# A minibinder on the surface of a DUF934 protein

The surface covered by this binder was a patch of helices and adjoining loops, where aromatic and small side chains lay among charged ones. It belonged to a DUF934 domain-containing protein from Pseudomonadota. All structures here were modeled, so every effect on binding is a prediction, not a measurement.

The target sequence: MSVLIRDGRVVDNLWPLLPEEEGAAAPLPAAGRILLHLPRWLEESRNPQRAACGVWLQPHEDPELLVPDLPTLPVIALSFPVFTDGRAYSQARLLRQRHGFQGELRAVGDVLRDQLSAMARCGFDAFLLRADQSPEAALAALGGGPRPPWPRWP

The starting minibinder, 70 residues long: DDFIVPLLYQLKDGEDLTEEEVAEGILEINKDQIEWNRKNGYEAIIERVEPYEEDPKMFKVFLRFVPIDQ

Computed backbone of the complex, before any changes:
């Protein structure tokens, strides 16, 4: 079972990803708290229930497409298909530094405890750990990590 | 302002690479990130490569993205 870390602690606010299935796409839940793939997010631009949903970006997807929505987006998840893929770090810095995103910025996918301090310094504040990672070790890595070699984001 | 992105490189079984070869591998793996940043006004350079103390088959590779001077 994957563990979500936010604000230096384990939390249960998982916001599941709505499956990208052709045809019988699930309706958006009235209470929200679900993540949409970017194409579905864009399709729902006129649906008032979208306002309580978040967005899941693949690493090739351009976060500039979310700019009009950033003031009200509660969660953006940026995916790491493998831990050697650096694209989500750049997406995070763009969202935080260029566009001032204030919502939750969640690292998902191949997320290892050893990367959390680096992810936090790039603007991530929530981490969905890979299931084989110790939550205790991850919390320790965030609390005891070295200072970043780059400036703090706003 | 420039910024640094820290990446992890995992040696494949039987692979024995110099730090320079590890850096080249990271650049190839992340070529789309590098190109995307270039289009956004930043050039990537290798800041440094370090062995990963907790796993001898891993390296930390620090990409520095510097503003294109124009």
């Amino acid at each position: 079972m994957s563990v979500l870390i936010r604000d230096g602690r384990v939390v249960d606010n998982l916001w599941p990803l709505l499956p990208e299935e052709e045809g019988a796409a699930a309706p958006l839940p009235a209470a929200g708290r679900i993540l949409l793939h970017l194409p579905r997010w864009l399709e729902e631009s006129r649906n008032p229930q979208r306002a309580a949903c978040g967005v899941w970006l693949q690493p090739h997807e351009d976060p500039e497409l979310l700019v009009p929505d950033l003031p009200t987006l509660p969660v953006i998840a940026l995916s790491f298909p493998v831990f050697t893929d650096g694209r989500a770090y750049s997406q995070a810095r763009l969202l935080r530094q260029r566009h001032g995103f204030q919502g939750e910025l969640r690292a998902v996918g191949d997320v290892l405890r050893d990367q959390l301090s680096a992810m936090a310094r790039c603007g991530f504040d929530a981490f969905l750990l890979r299931a084989d990672q110790s939550p205790e070790a991850a919390l320790a890595a965030l609390g005891g990590g070295p200072r970043p070699p780059w400036p703090r984001w706003p | 302002d420039d910024f640094i992105v820290p990446l992890l490189y995992q040696l494949k079984d039987g692979e024995d690479l110099t730090e320079e070869e590890v850096a080249e591998g990271i650049l190839e793996i992340n070529k789309d990130q590098i190109e995307w940043n270039r289009k956004n006004g930043y050039e990537a350079i290798i800041e440094r490569v370090e062995p990963y103390e907790e796993d001898p088959k891993m390296f930390k590779v620090f990409l520095r993205f510097v503003p294109i001077d124009q």

Each step made one or more mutations in the best design so far and was compared with it.

## The binder's first strand

We began with L7D, putting aspartate in place of a leucine with no assignable contacts, since the starting design had no reliable position on the target. The calculation disfavored it. The variant could not be placed either, so contacts offered no explanation.

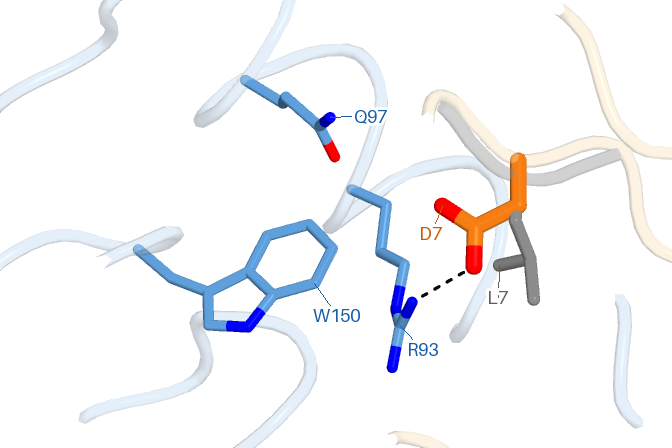
L7D near target R93, Q97 and W150, with the old binder laid onto the new pose, the old side chain gray, the new one orange and target residues blue. Dashes in these pictures mark polar contacts in a single prediction; the text follows the consensus of the predictions, so the two can differ.

Next, V5L lengthened a valine whose partners were likewise unknown. It scored above the starting design and was kept. The binder now took a definite position, with L5 against target Y89, perhaps because leucine reached that ring more easily.

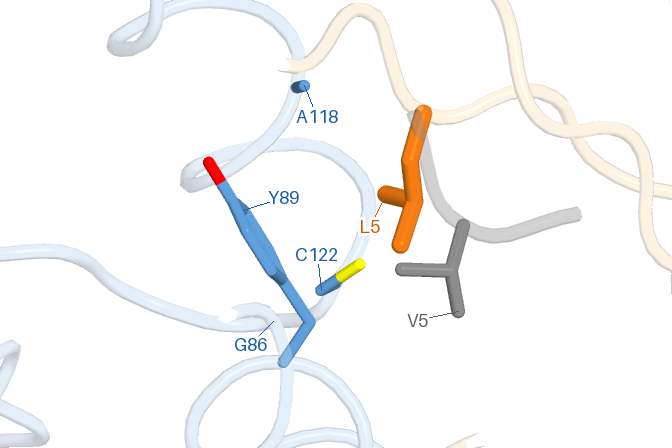
V5L among target G86, Y89, A118 and C122.

Y9E replaced a tyrosine that only grazed target T84. The variant scored far below the best design so far, and its placement became uncertain. So faint a contact hardly explained the loss; the ring may have supported the binder's own fold, or the charge may have been unwelcome.

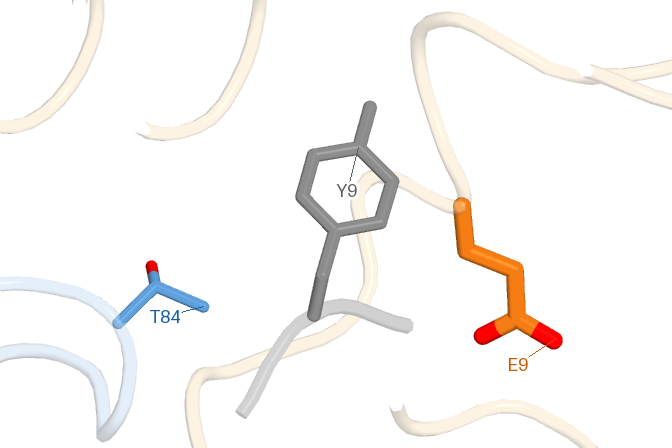
Y9E beside target T84, with the variant laid onto the earlier pose.

F3E exchanged a phenylalanine lying against target R93 for glutamate. The calculation strongly disfavored it, and no dependable complex emerged. Although glutamate can pair with arginine, the ring's broad contact probably mattered more here than an opposite charge.

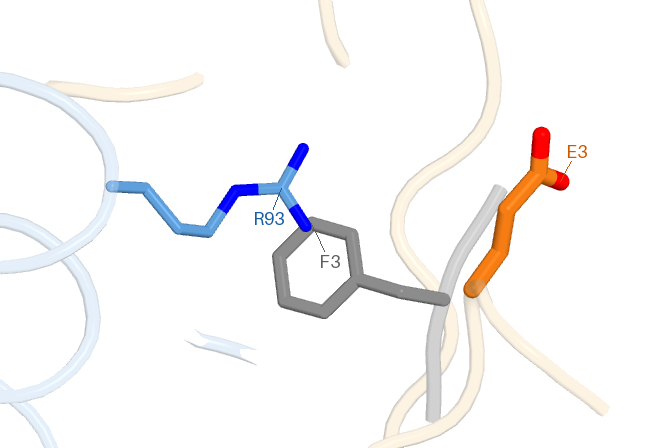
F3E next to target R93.

With P6H, histidine replaced a proline resting on target A118. This mutation was favored and carried forward. H6 kept that contact and added a hydrogen bond to the backbone of target D114. Removing proline, which lacks a backbone NH, may also have made the strand more regular.

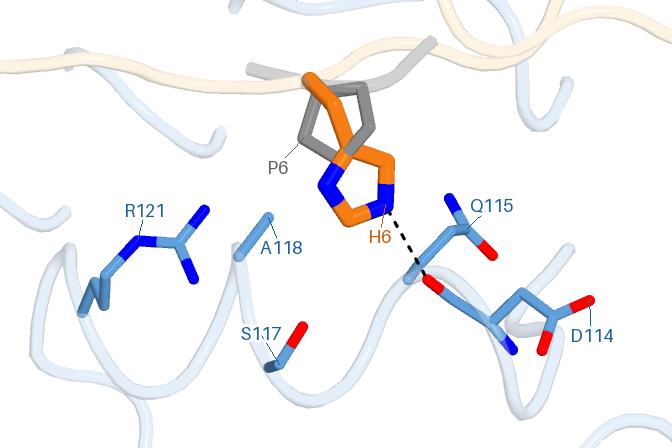
P6H with target D114, Q115, S117, A118 and R121.

## The helix and strand around target residues 83 to 94

In the binder's first helix, W36Y changed a tryptophan that covered target S90 and L94. It scored far below the best design so far. The binder no longer docked reliably, suggesting that tyrosine's smaller ring could not fill the space against this target helix.

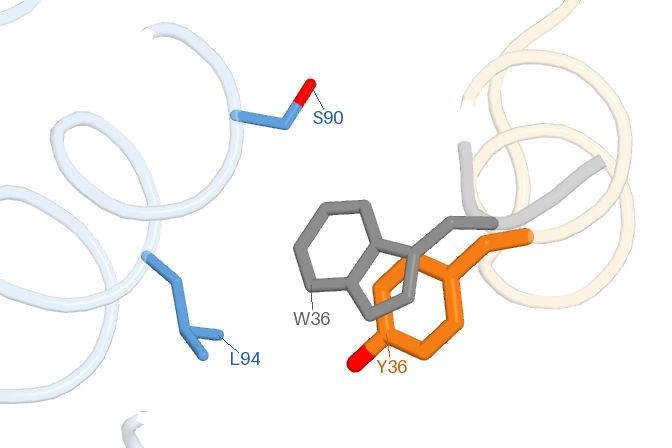
W36Y near target S90 and L94, overlaid on the earlier pose.

Back on the strand, L7E altered a leucine that by now leaned on target Y89. The mutation was heavily disfavored, leaving no clear binding arrangement. Both acidic replacements had now lost to leucine, plausibly because burying a charge against an aromatic surface is costly.

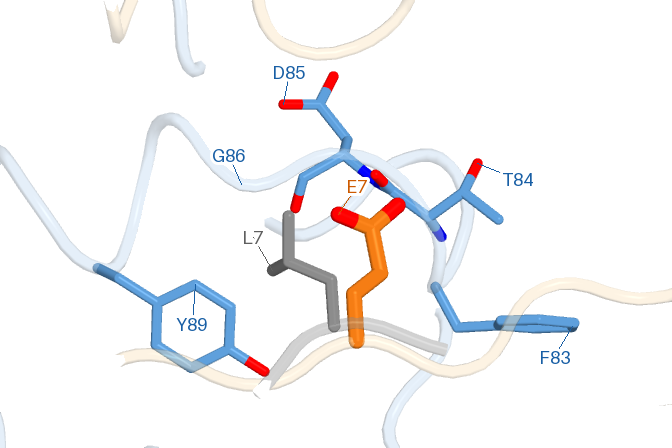
L7E on the earlier pose, with target F83, T84, D85, G86 and Y89.

Q10N shortened a strand glutamine that touched target F83. The result fell far below the best design so far, and the binder's position was unresolved. Since both side chains end in an amide, lost reach was a likely cause.

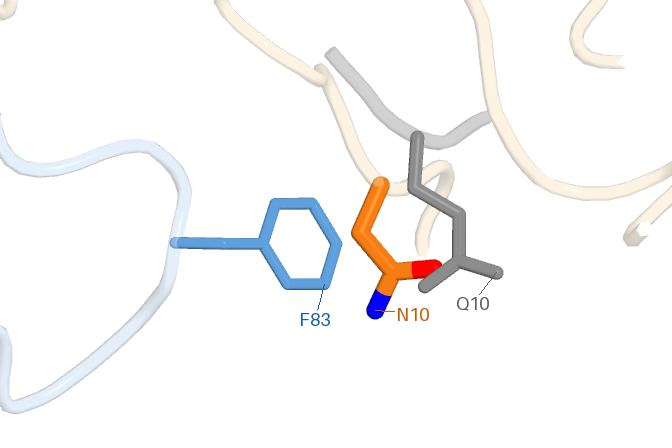
Q10N beside target F83.

Q33M replaced a helix glutamine that lay against target G86 and R87 and made hydrogen bonds to S90 and the G86 backbone. It scored about level and was not adopted. Methionine kept the packing without those bonds, so they seemed dispensable, or offset by nonpolar contact.

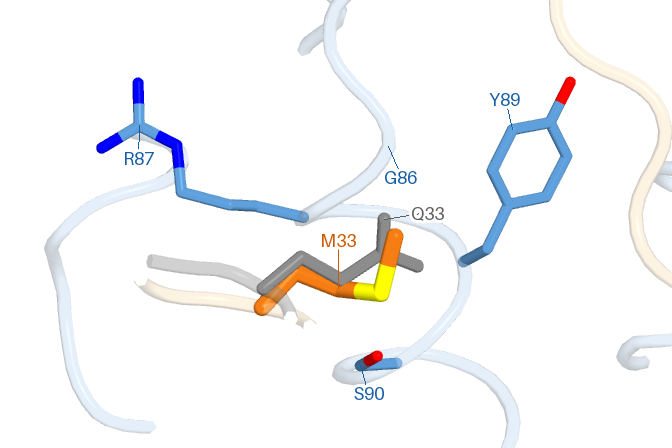
Q33M among target G86, R87, Y89 and S90.

One helical turn earlier, I29N changed an isoleucine sitting on target T84. The calculation disfavored it by a wide margin and gave no trustworthy placement. Asparagine probably supplied too little nonpolar surface, and it also tends to weaken helices.

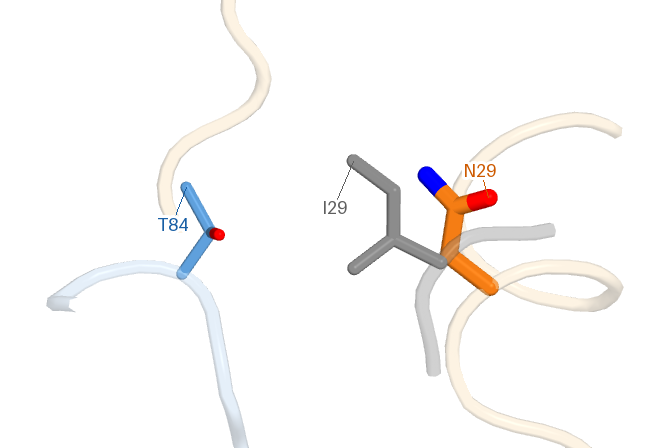
I29N next to target T84.

Q10R returned to the strand glutamine on target F83. This variant scored above the best design so far and took its place. Arginine still lay against F83, while the backbone of binder I4 gained a hydrogen bond to target R121. Together with Q10N, this suggested that a long side chain suited the ring.

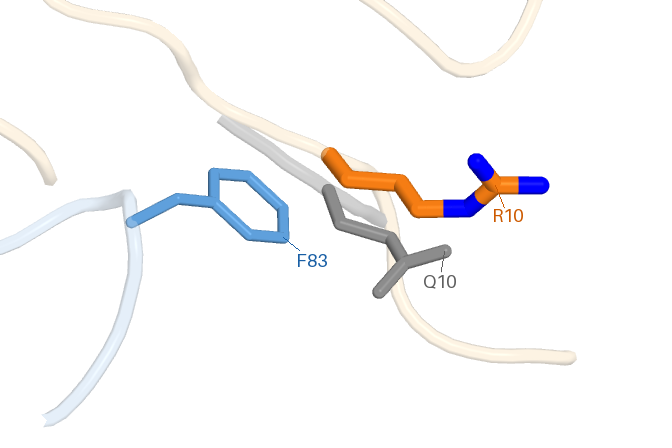
Q10R beside target F83.

Y9F removed the hydroxyl from the tyrosine at the fringe of target T84. The calculation was essentially indifferent, and tyrosine stayed. Phenylalanine also just brushed T84, while binder F3 gained contact with target R121 and binder M58 with target F83. Set beside Y9E, this implied that the ring mattered more than its hydroxyl.

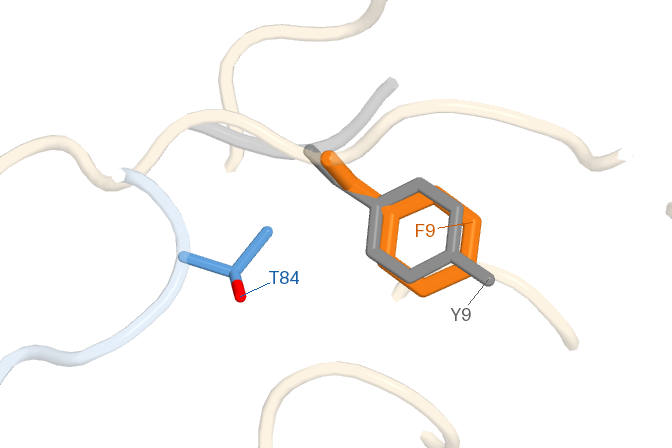
Y9F near target T84.

D1Y/N30Y changed both a loop aspartate with no lasting target contact and a helix asparagine hydrogen-bonded to the backbone of target T84 and G86. The pair was strongly disfavored, and the complex became ill defined. A bulky ring may have disrupted the asparagine's bonds, but neither mutation was tested alone.

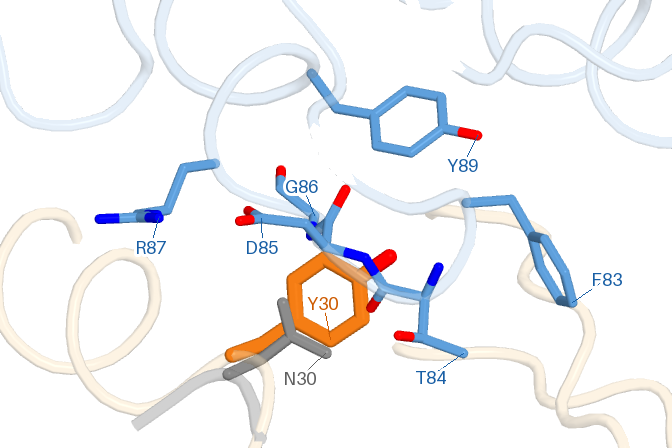
N30Y on the earlier pose, with target F83 through R87 and Y89.

I29N then came up again, now in the design carrying R10, where the isoleucine still met target T84. Once more it scored far below the best design so far. The binder again lacked a settled position, reinforcing the case for a nonpolar side chain here.

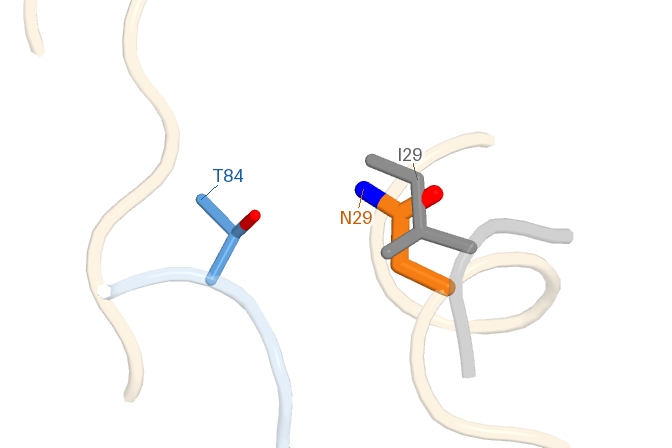
I29N with target T84.

Q33L revisited the glutamine that touched target G86 and R87 and bonded to S90 and the G86 backbone. Leucine was favored by the calculation and retained. It preserved the packing without the hydrogen bonds. Elsewhere, binder H6 traded its bond to the target D114 backbone for one to target R121, and binder I4 lost its bond to R121. Because methionine had made no difference, leucine's branched, less flexible shape may have counted for more than nonpolar character alone.

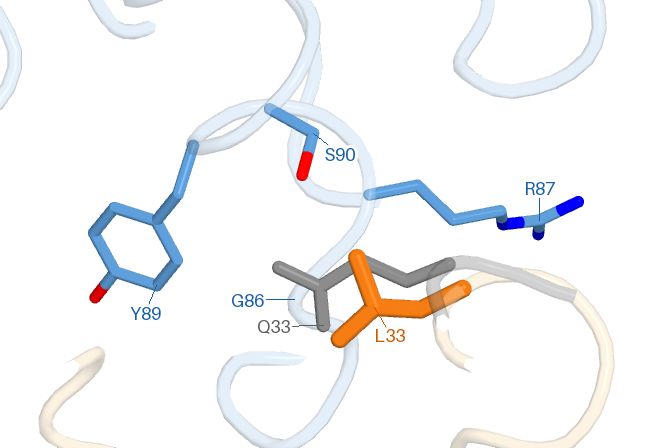
Q33L among target G86, R87, Y89 and S90.

## The patch around target D114

L8F/Y52R changed a strand leucine nestled against target F83, D114 and Q115, along with a loop tyrosine resting on D114. The pair scored above the best design so far, and both were kept. F8 held leucine's contacts and also reached target A118, while R52 formed a salt bridge with D114. Binder I4 regained its backbone bond to target R121, binder H6 went from bonding with R121 to lying against it, and binder M58 met target F83. Fuller packing, charge pairing or both could have helped; this step did not separate them.

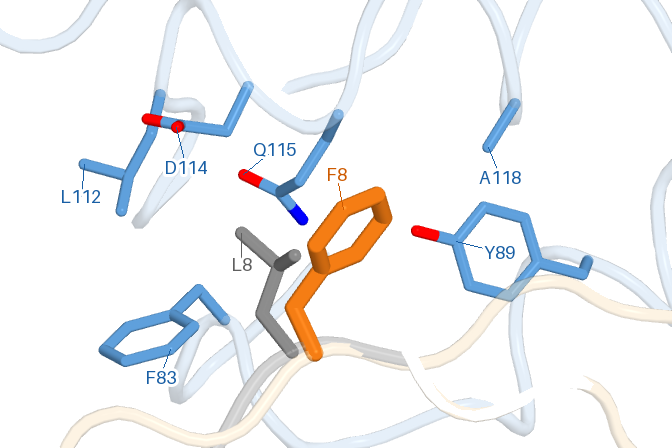
L8F with target F83, Y89, L112, D114, Q115 and A118.

## The interface as a whole

The best design overall carried V5L/P6H/L8F/Q10R/Q33L/Y52R. It scored far above the start, and its interface was predicted with confidence.

Its sequence: DDFILHLFYRLKDGEDLTEEEVAEGILEINKDLIEWNRKNGYEAIIERVEPREEDPKMFKVFLRFVPIDQ

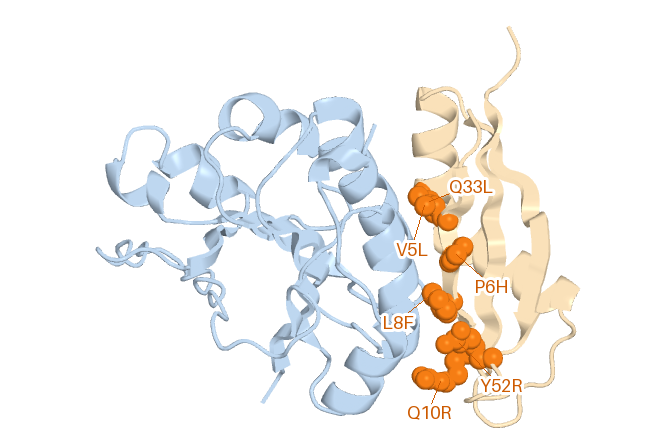
The whole final complex, with the target pale blue, the binder pale orange and side chains that differ from the start as orange spheres.

What did this target want from a binder? Along the first strand, the predictions favored substantial nonpolar side chains: F3 against target R93, leucines at 5 and 7 against target Y89, and F8 between target F83 and A118. They also preferred histidine to proline at 6, and a long arginine at 10 on target F83, despite the like charge of target R130 nearby. Binder R52 complemented target D114, though it was favored only in company with F8.

Along the helix, the predictions favored I29 on target T84, L33 on target G86 and R87, and the large ring of W36 over target S90 and L94. Polar contacts accompanied them in the model: binder N30 bonded to the target backbone, D32 paired with target R87, and N37 bonded to target S90, although none was tested on its own.

The changes to avoid, by these predictions, were acidic residues at binder positions 3, 7 and 9, asparagine at 10 or 29, a smaller ring at 36, and possibly bulk at 30.